Engineer: The target is holo-[acyl-carrier-protein] synthase from Undibacterium: MIFGIGTDIVRSARIEQALQKREGRFAEKILGPQELNAFHYRSQPHFSKAVRYLATRFAAKEALSKAMGTGFRNPLSWHGVQVLNSDNGRPIFVFGEELQAWFQSRRLSAHVTISDEHEYAVAFVVIESLDSVCQK

The starting antibody Fv, numbered sequentially along each chain, is: VH: EVQLVESGGGLVQPGRSLRLSCAASGFTFSKDNMHWVRQVPGKGLEWVSGIYWYGGIMGYVKSVKGRFTISRDNAKNSLYLQMNSLRAEDTALYYCVKDSFDSDGYQYLASWGQGTLVTVSS VL: DIQMTQSPSTLSASVGDRVTITCRASQSVYSFLAWYQQKPGKAPKFLIYKAKKRARGTPSRFSGSGDGTEFSLTISSLQPDDFATYYCLELFSSRYTFGQGTKVEIK

A model of the two together, with the target as the first chain:
Amino acid sequence: MIFGIGTDIVRSARIEQALQKREGRFAEKILGPQELNAFHYRSQPHFSKAVRYLATRFAAKEALSKAMGTGFRNPLSWHGVQVLNSDNGRPIFVFGEELQAWFQSRRLSAHVTISDEHEYAVAFVVIESLDSVCQK
Amino acid sequence: EVQLVESGGGLVQPGRSLRLSCAASGFTFSKDNMHWVRQVPGKGLEWVSGIYWYGGIMGYVKSVKGRFTISRDNAKNSLYLQMNSLRAEDTALYYCVKDSFDSDGYQYLASWGQGTLVTVSS
Amino acid sequence: DIQMTQSPSTLSASVGDRVTITCRASQSVYSFLAWYQQKPGKAPKFLIYKAKKRARGTPSRFSGSGDGTEFSLTISSLQPDDFATYYCLELFSSRYTFGQGTKVEIK
């Protein structure tokens, strides 16, 4: 059963402007530790790849916020979730303790897909109920 | 070639302090995360602490929190461990460790020094 | 803190045997799991990360499997160089935890 869905679209230029304003402090606000490592790794040959990486994670976390229906308020925070790649290259959510407990207690599972072009990043999130009966 | 050379170990009495140093070369130190891992001779490995490339502290193993402080000096390519209020159970070989991470941000403890021995006894 | 339990603690085997070492986490560590090999008097050697991905230079007879809470390291045909102690390490939490180690000995 579907608990919620969310989508977000982000212009890469918006992300680039935010980064220029704060000398990378914006990335530290949005990204968790492993995401920051990936951002740093990608910036070394071409900064534009790091900008696109950040845009995709920003879009994915915004889409999750919409699918949860909570906004960026307890239990969701920017650092309480990371968007990493699985073995097969698909994006996955990695939840911190608080958010993991929130999903487990409600028997919910979140799925994310991301698409990006030079100018835009788009993310779609589906939250499903693991029960055979939708929560009332 | 990655080289990590630990120093500052030795015999010390309980309650005293030591400062361990690790001199790093053969890579761009400021781009990698660093760790201290210890091992009691003949026993298993224990992660002690880690520090991110940007200077944020990952954490400390519970038994040393409040007593040990990890730090780095990127200008000197050096990693440090300040060990205060030493106890007998802190006796171990202390390894300086460089992690690496891939394009997806997964990190791993890639390179290890030879270790410096700390012995805490009366 | 996450607890990492390795089994067995000691394993006796002959050259050519297939050996499997397991590692169990007290909660999900996703794929943030690495394997290390250590010989007496030497620093640990990095073998596998991401639960399954071989380090550069790790022989193909070593393979990792699992995700979440259950992980395995398999040596498909044990060689003389493989008699050592093996450790798993979770790299998910803020305080990383090694398993207690598995010593692989000659039978």

Analyst: Every structure and effect on binding here is a computed prediction, not a measurement.

Engineer: The first round is heavy D102W+G105K with light Q27M+Y30F. Light Y30 rests on target V94. Heavy D102 only grazes target Y41, heavy G105 target Q34, N37 and A38, and light Q27 target E97. Do these mutations disrupt association?

Analyst: Yes, predicted association is severely disrupted, so the starting design remains the current lead. No reliable pose emerges to show which mutation is responsible.

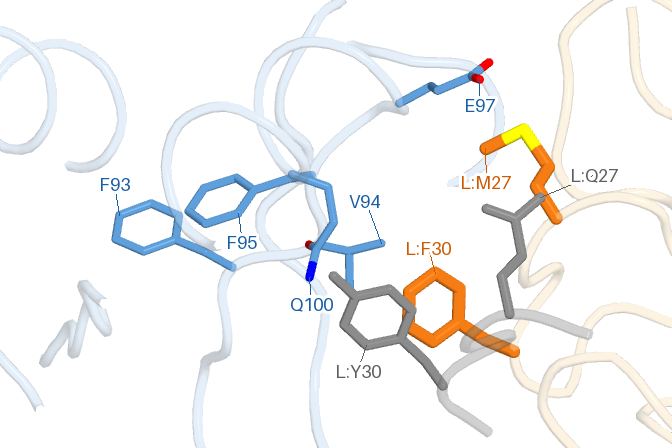
Light Y30F+Q27M beside target V94, F95 and E97, with old side chains gray, new ones orange and target residues blue. Dashes in these pictures mark polar contacts in a single prediction; the discussion ignores those that don't recur across predictions.

Engineer: Heavy Y54 lies against target L36, and light F92 against target V94. Does the variant with heavy Y54F and light F92Y lose affinity?

Analyst: No, it gains predicted affinity and becomes the current lead. Heavy F54 touches target E28 as well as L36. Light Y92 lies along target V94 through E97, hydrogen bonding to Q100 and the backbone of F95 and E97. Adding a hydroxyl while keeping the ring plausibly helps, though either mutation could be responsible.

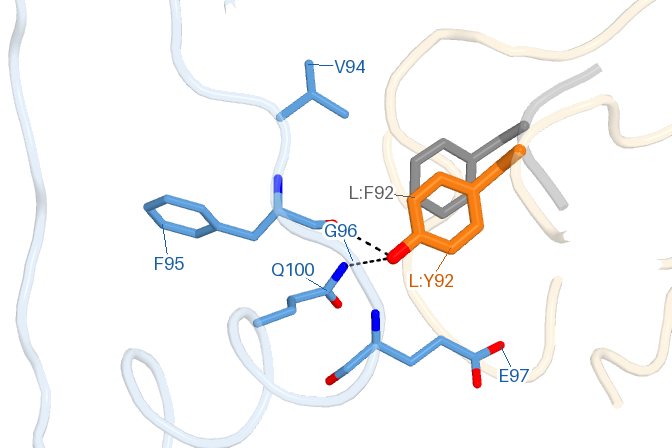
Light F92Y with target V94, F95, G96, E97 and Q100.

Engineer: Tell me whether heavy Y52G+F101V+S103R affects binding. Heavy Y52 meets target P33, and heavy F101 covers target N37, H40 and Y41. Heavy S103 touches target Y41 and has a backbone hydrogen bond with R42.

Analyst: It seems to: modelled binding weakens greatly, and the current lead stays. The antibody cannot be placed with confidence. Removing two aromatic rings may strip too much packing from this target helix.

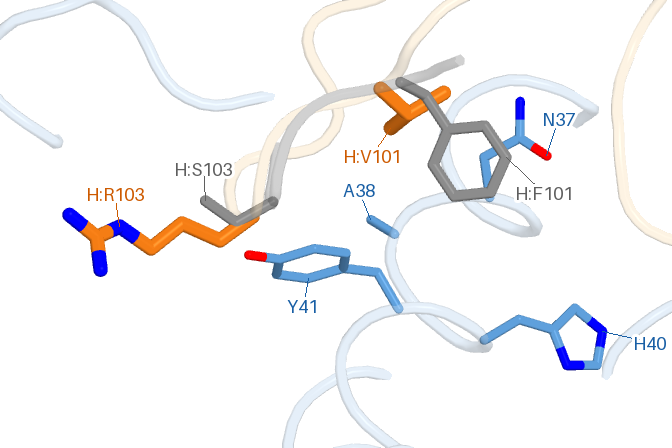
Heavy F101V+S103R with target N37, H40 and Y41.

Engineer: Heavy D104 forms a salt bridge with target R42 and both touches and hydrogen bonds to N85. The heavy G105 backbone bonds to target N37. Does heavy D104Y+G105M disrupt association?

Analyst: Yes, the prediction is far worse, with no dependable pose. Losing the charge pair could matter in this binding arrangement, as could crowding where glycine sat.

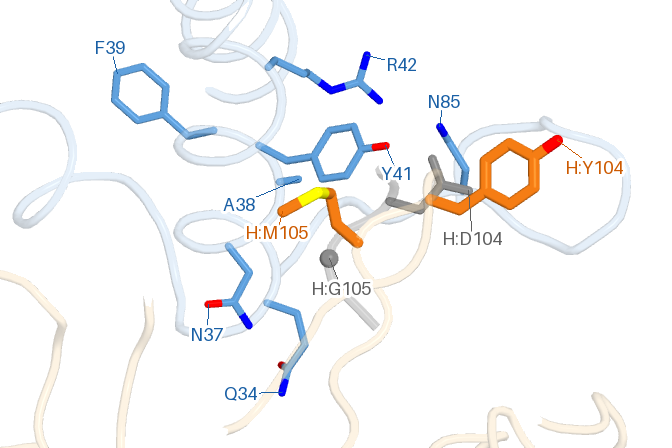
Heavy D104Y+G105M overlaid on the earlier pose, with target N37, R42 and N85.

Engineer: Light Y30 sits on target V94 and hydrogen bonds to the F95 backbone, while light Y96 brushes target Q34. Does light Y30R+Y96R lose affinity?

Analyst: Yes, much of the predicted affinity is lost. Light R30 touches target I92 instead, and light R96 finds no steady partner. Heavy K31 and W53 gain hydrogen bonds to target Q44 and N37, respectively, but heavy F54 leaves target E28 and heavy Y106 leaves target L84 and N85. Flexible, charged arginines may be poor substitutes for rings near this nonpolar patch.

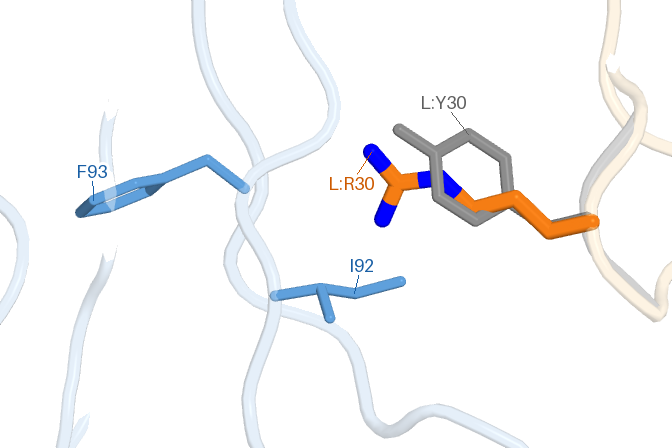
Light Y30R with target I92 and F93, the old binder overlaid on the new pose.

Engineer: Tell me whether light F32Y+Y92M affects binding. Light F32 contacts target Q34, L84 and V94, and light Y92 has its packing and hydrogen bonds around target V94 to Q100.

Analyst: It seems to: computed binding weakens sharply, leaving no trustworthy pose. Methionine offers neither the flat ring nor the hydroxyl, a possible cause, although the mutations aren't separated.

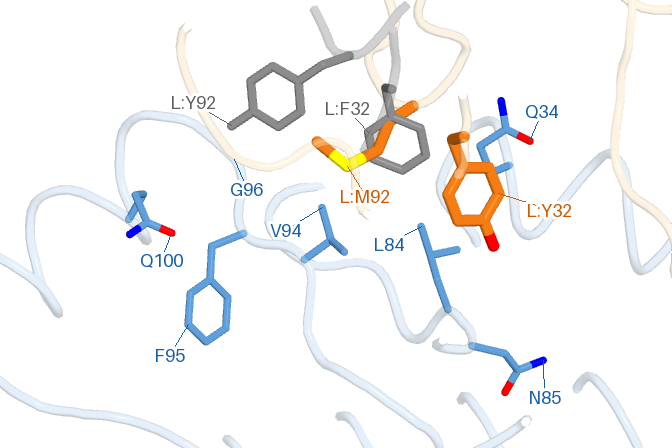
Light F32Y+Y92M with target Q34, L84, V94 and Q100.

Engineer: Heavy W53 lies across target L36, N37 and H40. Heavy D102 just reaches target Y41, and light S28 target Q100. Does heavy W53Y+D102H with light S28G disrupt association?

Analyst: Yes, association is expected to suffer badly, and the pose is uncertain. Tryptophan has the most contact to lose, so the smaller tyrosine ring is my suspect.

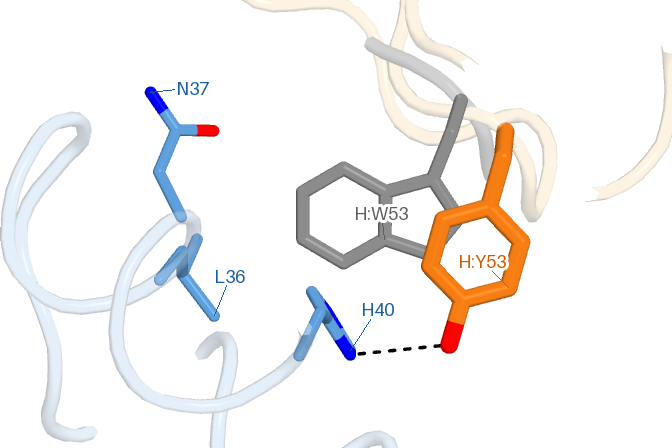
Heavy W53Y with target L36, N37 and H40.

Engineer: Next is heavy F101Y+G105W+Y106W with light Y30A. Heavy F101 and G105 meet the target helix around N37, heavy Y106 touches target L84 and bonds to the N85 backbone, and light Y30 holds target V94 and F95. Does this variant lose affinity?

Analyst: Yes, predicted affinity falls steeply, with no convincing placement. Tryptophan may not fit in glycine's space, and alanine gives up a ring's packing, but the causes are entangled.

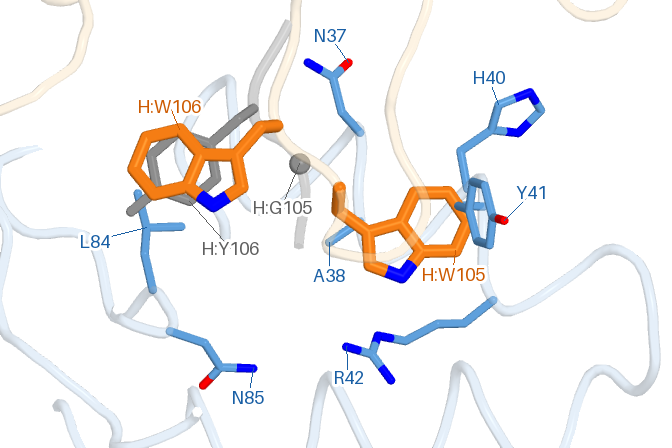
Heavy G105W+Y106W overlaid on the earlier pose, with target N37, A38, L84 and N85.

Engineer: Tell me whether heavy F54Y+F101R+D104N+G105L affects binding. Heavy F54 touches target E28 and L36, heavy F101 covers target N37, H40 and Y41, heavy D104 engages target R42 and N85, and heavy G105 bonds to target N37.

Analyst: It seems to: modelled binding is far weaker, and the current lead stands. Without a reliable pose, I can only note that replacing heavy F101, D104 or G105 has accompanied large losses before.

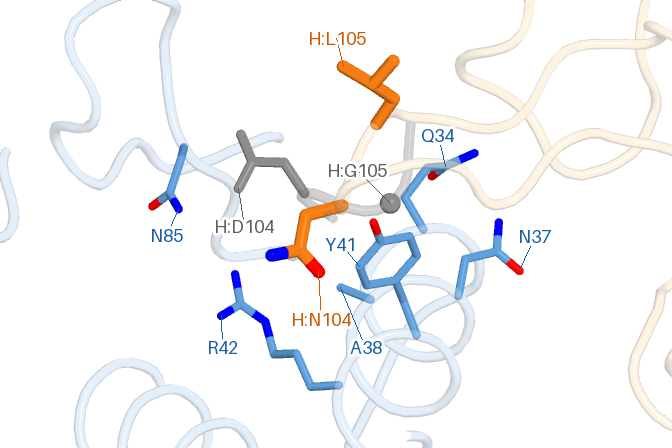
Heavy D104N+G105L overlaid on the earlier pose, with target N37, R42 and N85.

Engineer: Heavy F54Y+D99G with light F32Y+Y92F restores the starting residues at heavy 54, by target E28 and L36, and light 92, along target V94 to Q100. Light F32 touches target Q34, L84 and V94, while heavy D99 has no steady contact. Is association disrupted?

Analyst: Yes, predicted association is weaker, though less drastically. Heavy Y54 adds a hydrogen bond to target E28. Light F92 keeps target V94 and makes a backbone bond to Q34, but loses tyrosine's hydrogen bonds. Light Y32 retains only target Q34. Heavy K31 gains packing against target Q44, while heavy Y52 leaves target P33 and heavy Y106 leaves target L84 and N85. Thinner coverage of the target's strands may explain the decline.

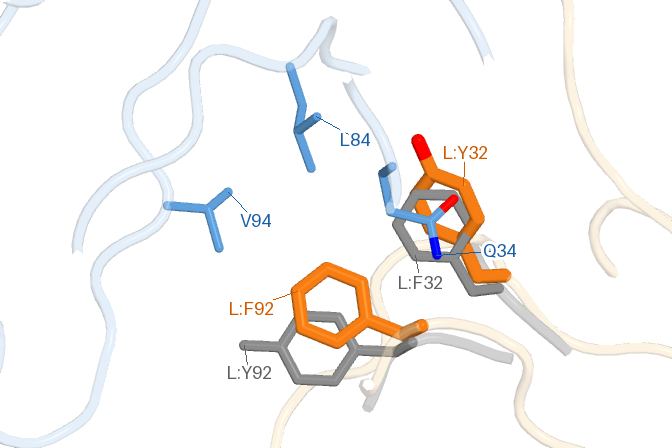
Light F32Y+Y92F with target Q34, L84 and V94, the old binder overlaid on the new pose.

Engineer: Heavy N33 hydrogen bonds to target N37, heavy D102 skims target Y41, and light Y92 lies along target V94 to Q100. Does heavy N33L+D102N with light Y92Q lose affinity?

Analyst: Yes, a large loss is predicted, and the pose is unresolved. Leucine's side chain cannot hydrogen bond and glutamine lacks a ring, so either might contribute.

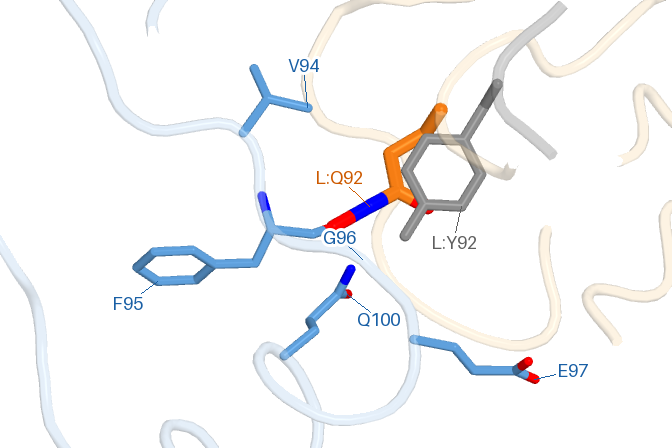
Light Y92Q with target V94, F95, E97 and Q100.

Engineer: Tell me whether heavy W53Q with light K53Y affects binding. The tryptophan spans target L36, N37 and H40, and the lysine has no lasting contact.

Analyst: It seems to: computed binding weakens greatly. Heavy Q53 keeps only target H40, which also gains heavy F54 but loses heavy K31 and F101. Light Y53 hydrogen bonds to target D87, and heavy Q107 to target N37. These bonds apparently cannot replace broad aromatic packing on the helix.

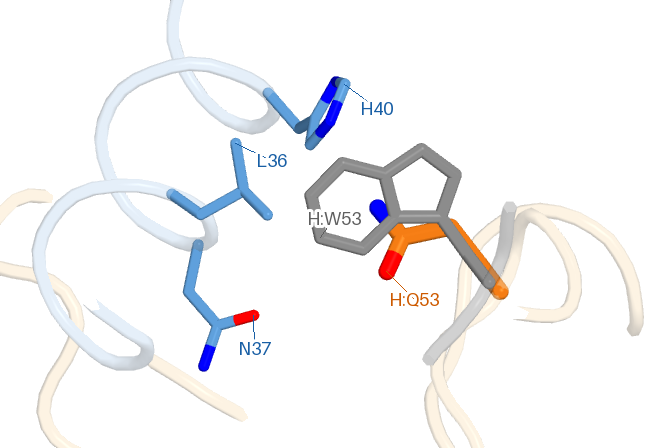
Heavy W53Q with target L36, N37 and H40.

Engineer: Heavy D104 engages target R42 and N85, and light L91 has a backbone hydrogen bond to target Q34. Does heavy D104N with light L91R disrupt association?

Analyst: Yes, severely in the prediction, which yields no firm pose. Asparagine removes the charge behind this arrangement's salt bridge, and arginine may fit poorly near target Q34.

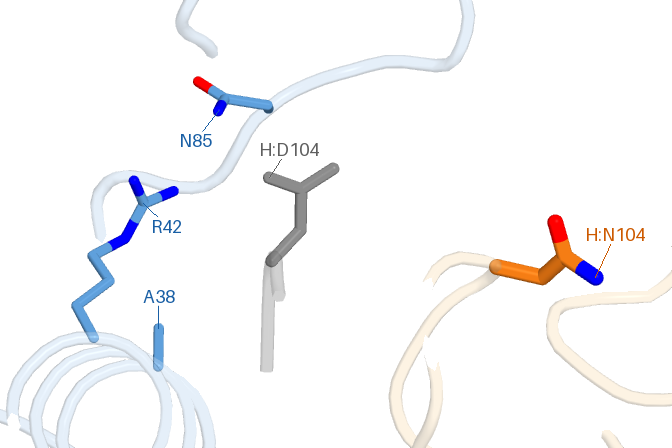
Heavy D104N overlaid on the earlier pose, with target A38, R42 and N85.

Engineer: Consider heavy D99Q with light F32Y+Y92W+R95K. Heavy D99 and light R95 lack steady contacts, light F32 touches target Q34, L84 and V94, and light Y92 packs and bonds around target V94 to Q100. Does this variant lose affinity?

Analyst: No, it gains predicted affinity and becomes the current lead. The pose shifts. Light W92 gives up tyrosine's hydrogen bonds but covers target Q34, L84 and V94, with a backbone bond to Q34. Light Y32 keeps only target Q34, so the larger tryptophan may be taking over its nonpolar patch. Heavy Q99 hydrogen bonds to target N37, and light K95 stays unengaged.

Heavy W53 now reaches target F39, heavy F54 reaches target G24, and heavy K31 gains a backbone bond to target Q44. Heavy Y52 leaves target P33, and heavy S103 loses its packing on target Y41 and bond to R42. No single mutation can take the credit.

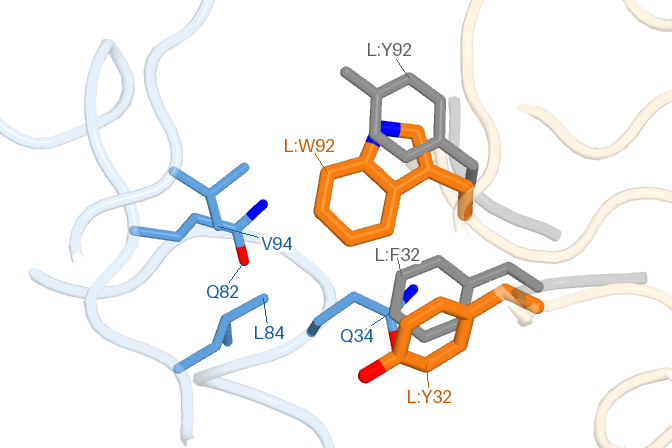
Light F32Y+Y92W with target Q34, Q82, L84 and V94, the old binder overlaid on the new pose.

Engineer: Tell me whether heavy Y52Q+F101W with light L91Q affects binding. Heavy Y52 now rests on target L36 and heavy F101 on target N37, H40 and Y41, while the light L91 backbone bonds to target Q34.

Analyst: It seems to: modelled binding is far weaker, with no credible pose, so the current lead stays. Heavy 101 may need phenylalanine's particular shape, though its replacements always come with other mutations.

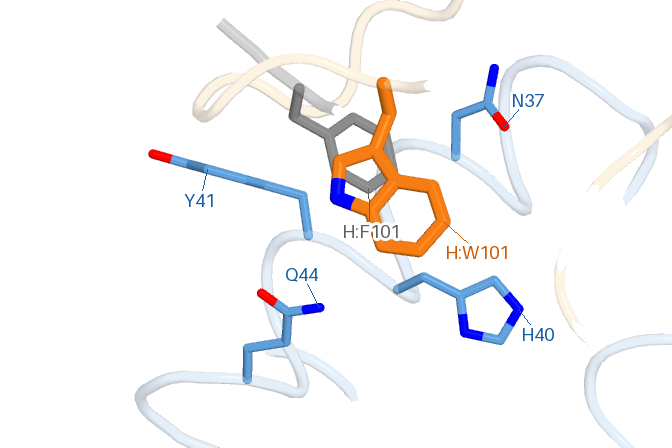
Heavy F101W with target N37, H40, Y41 and Q44.

Engineer: Heavy D102 and D104 now only graze target Y41, while heavy Q107 hydrogen bonds to target Q34 and touches N37. Does heavy D102I+D104S+Q107P disrupt association?

Analyst: No, predicted association is promoted, making this the current lead. Heavy I102 has no steady contact, heavy S104 brushes target Y41, and heavy P107 rests on target N37. Heavy F54 loses target L36, and heavy Q99 and S103 lose their bonds to target N37 and Y41, respectively. The contacts don't explain the gain. Proline might stiffen the loop, and heavy D104 may be dispensable because its salt bridge is already gone.

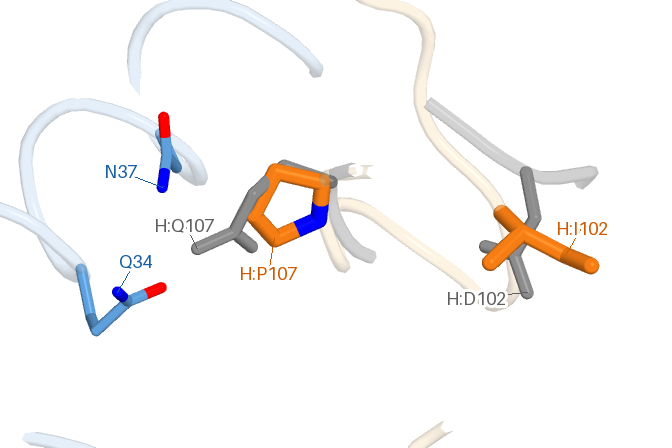
Heavy D102I+Q107P with target Q34 and N37.

Engineer: Which design is best overall?

Analyst: That one, carrying heavy Y54F+D99Q+D102I+D104S+Q107P and light F32Y+F92W+R95K. It is predicted to bind far better than the start, with a confidently modelled interface: VH: EVQLVESGGGLVQPGRSLRLSCAASGFTFSKDNMHWVRQVPGKGLEWVSGIYWFGGIMGYVKSVKGRFTISRDNAKNSLYLQMNSLRAEDTALYYCVKQSFISSGYPYLASWGQGTLVTVSS VL: DIQMTQSPSTLSASVGDRVTITCRASQSVYSYLAWYQQKPGKAPKFLIYKAKKRARGTPSRFSGSGDGTEFSLTISSLQPDDFATYYCLELWSSKYTFGQGTKVEIK

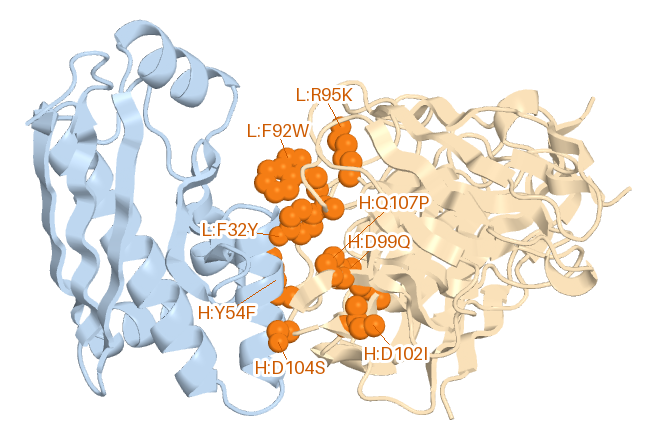
The whole final complex, with the target pale blue, the binder pale orange and side chains that differ from the start as orange spheres.

Engineer: What does this target want from a binder?

Analyst: The predictions favor aromatic coverage of its helices and neighboring strands. On the helices, that means tyrosine at heavy 52 against target L36, tryptophan at heavy 53 across target L36, F39 and H40, phenylalanine at heavy 54 against target G24, R25 and E28, and phenylalanine at heavy 101 over target N37, H40 and Y41. Proline at heavy 107 fits against target N37.

On the strands, they favor tyrosine at light 30 against target V94 and a large ring at light 92 spanning target L84, V94 and the helical Q34. Light Y32 also meets target Q34, and light S94 meets target P33. Backbone hydrogen bonds tie light 91 and 92 to target Q34, and heavy K31 to target H40 and Q44.

They disfavor bulky replacements for heavy G105, long polar side chains at light 91, nonaromatic ones at light 92, and the tested replacements of heavy Y52, W53 and F101 or light Y30. An acid at heavy 104 appears useful only while it pairs with target R42. Since every round combines mutations, each of these preferences is an inference.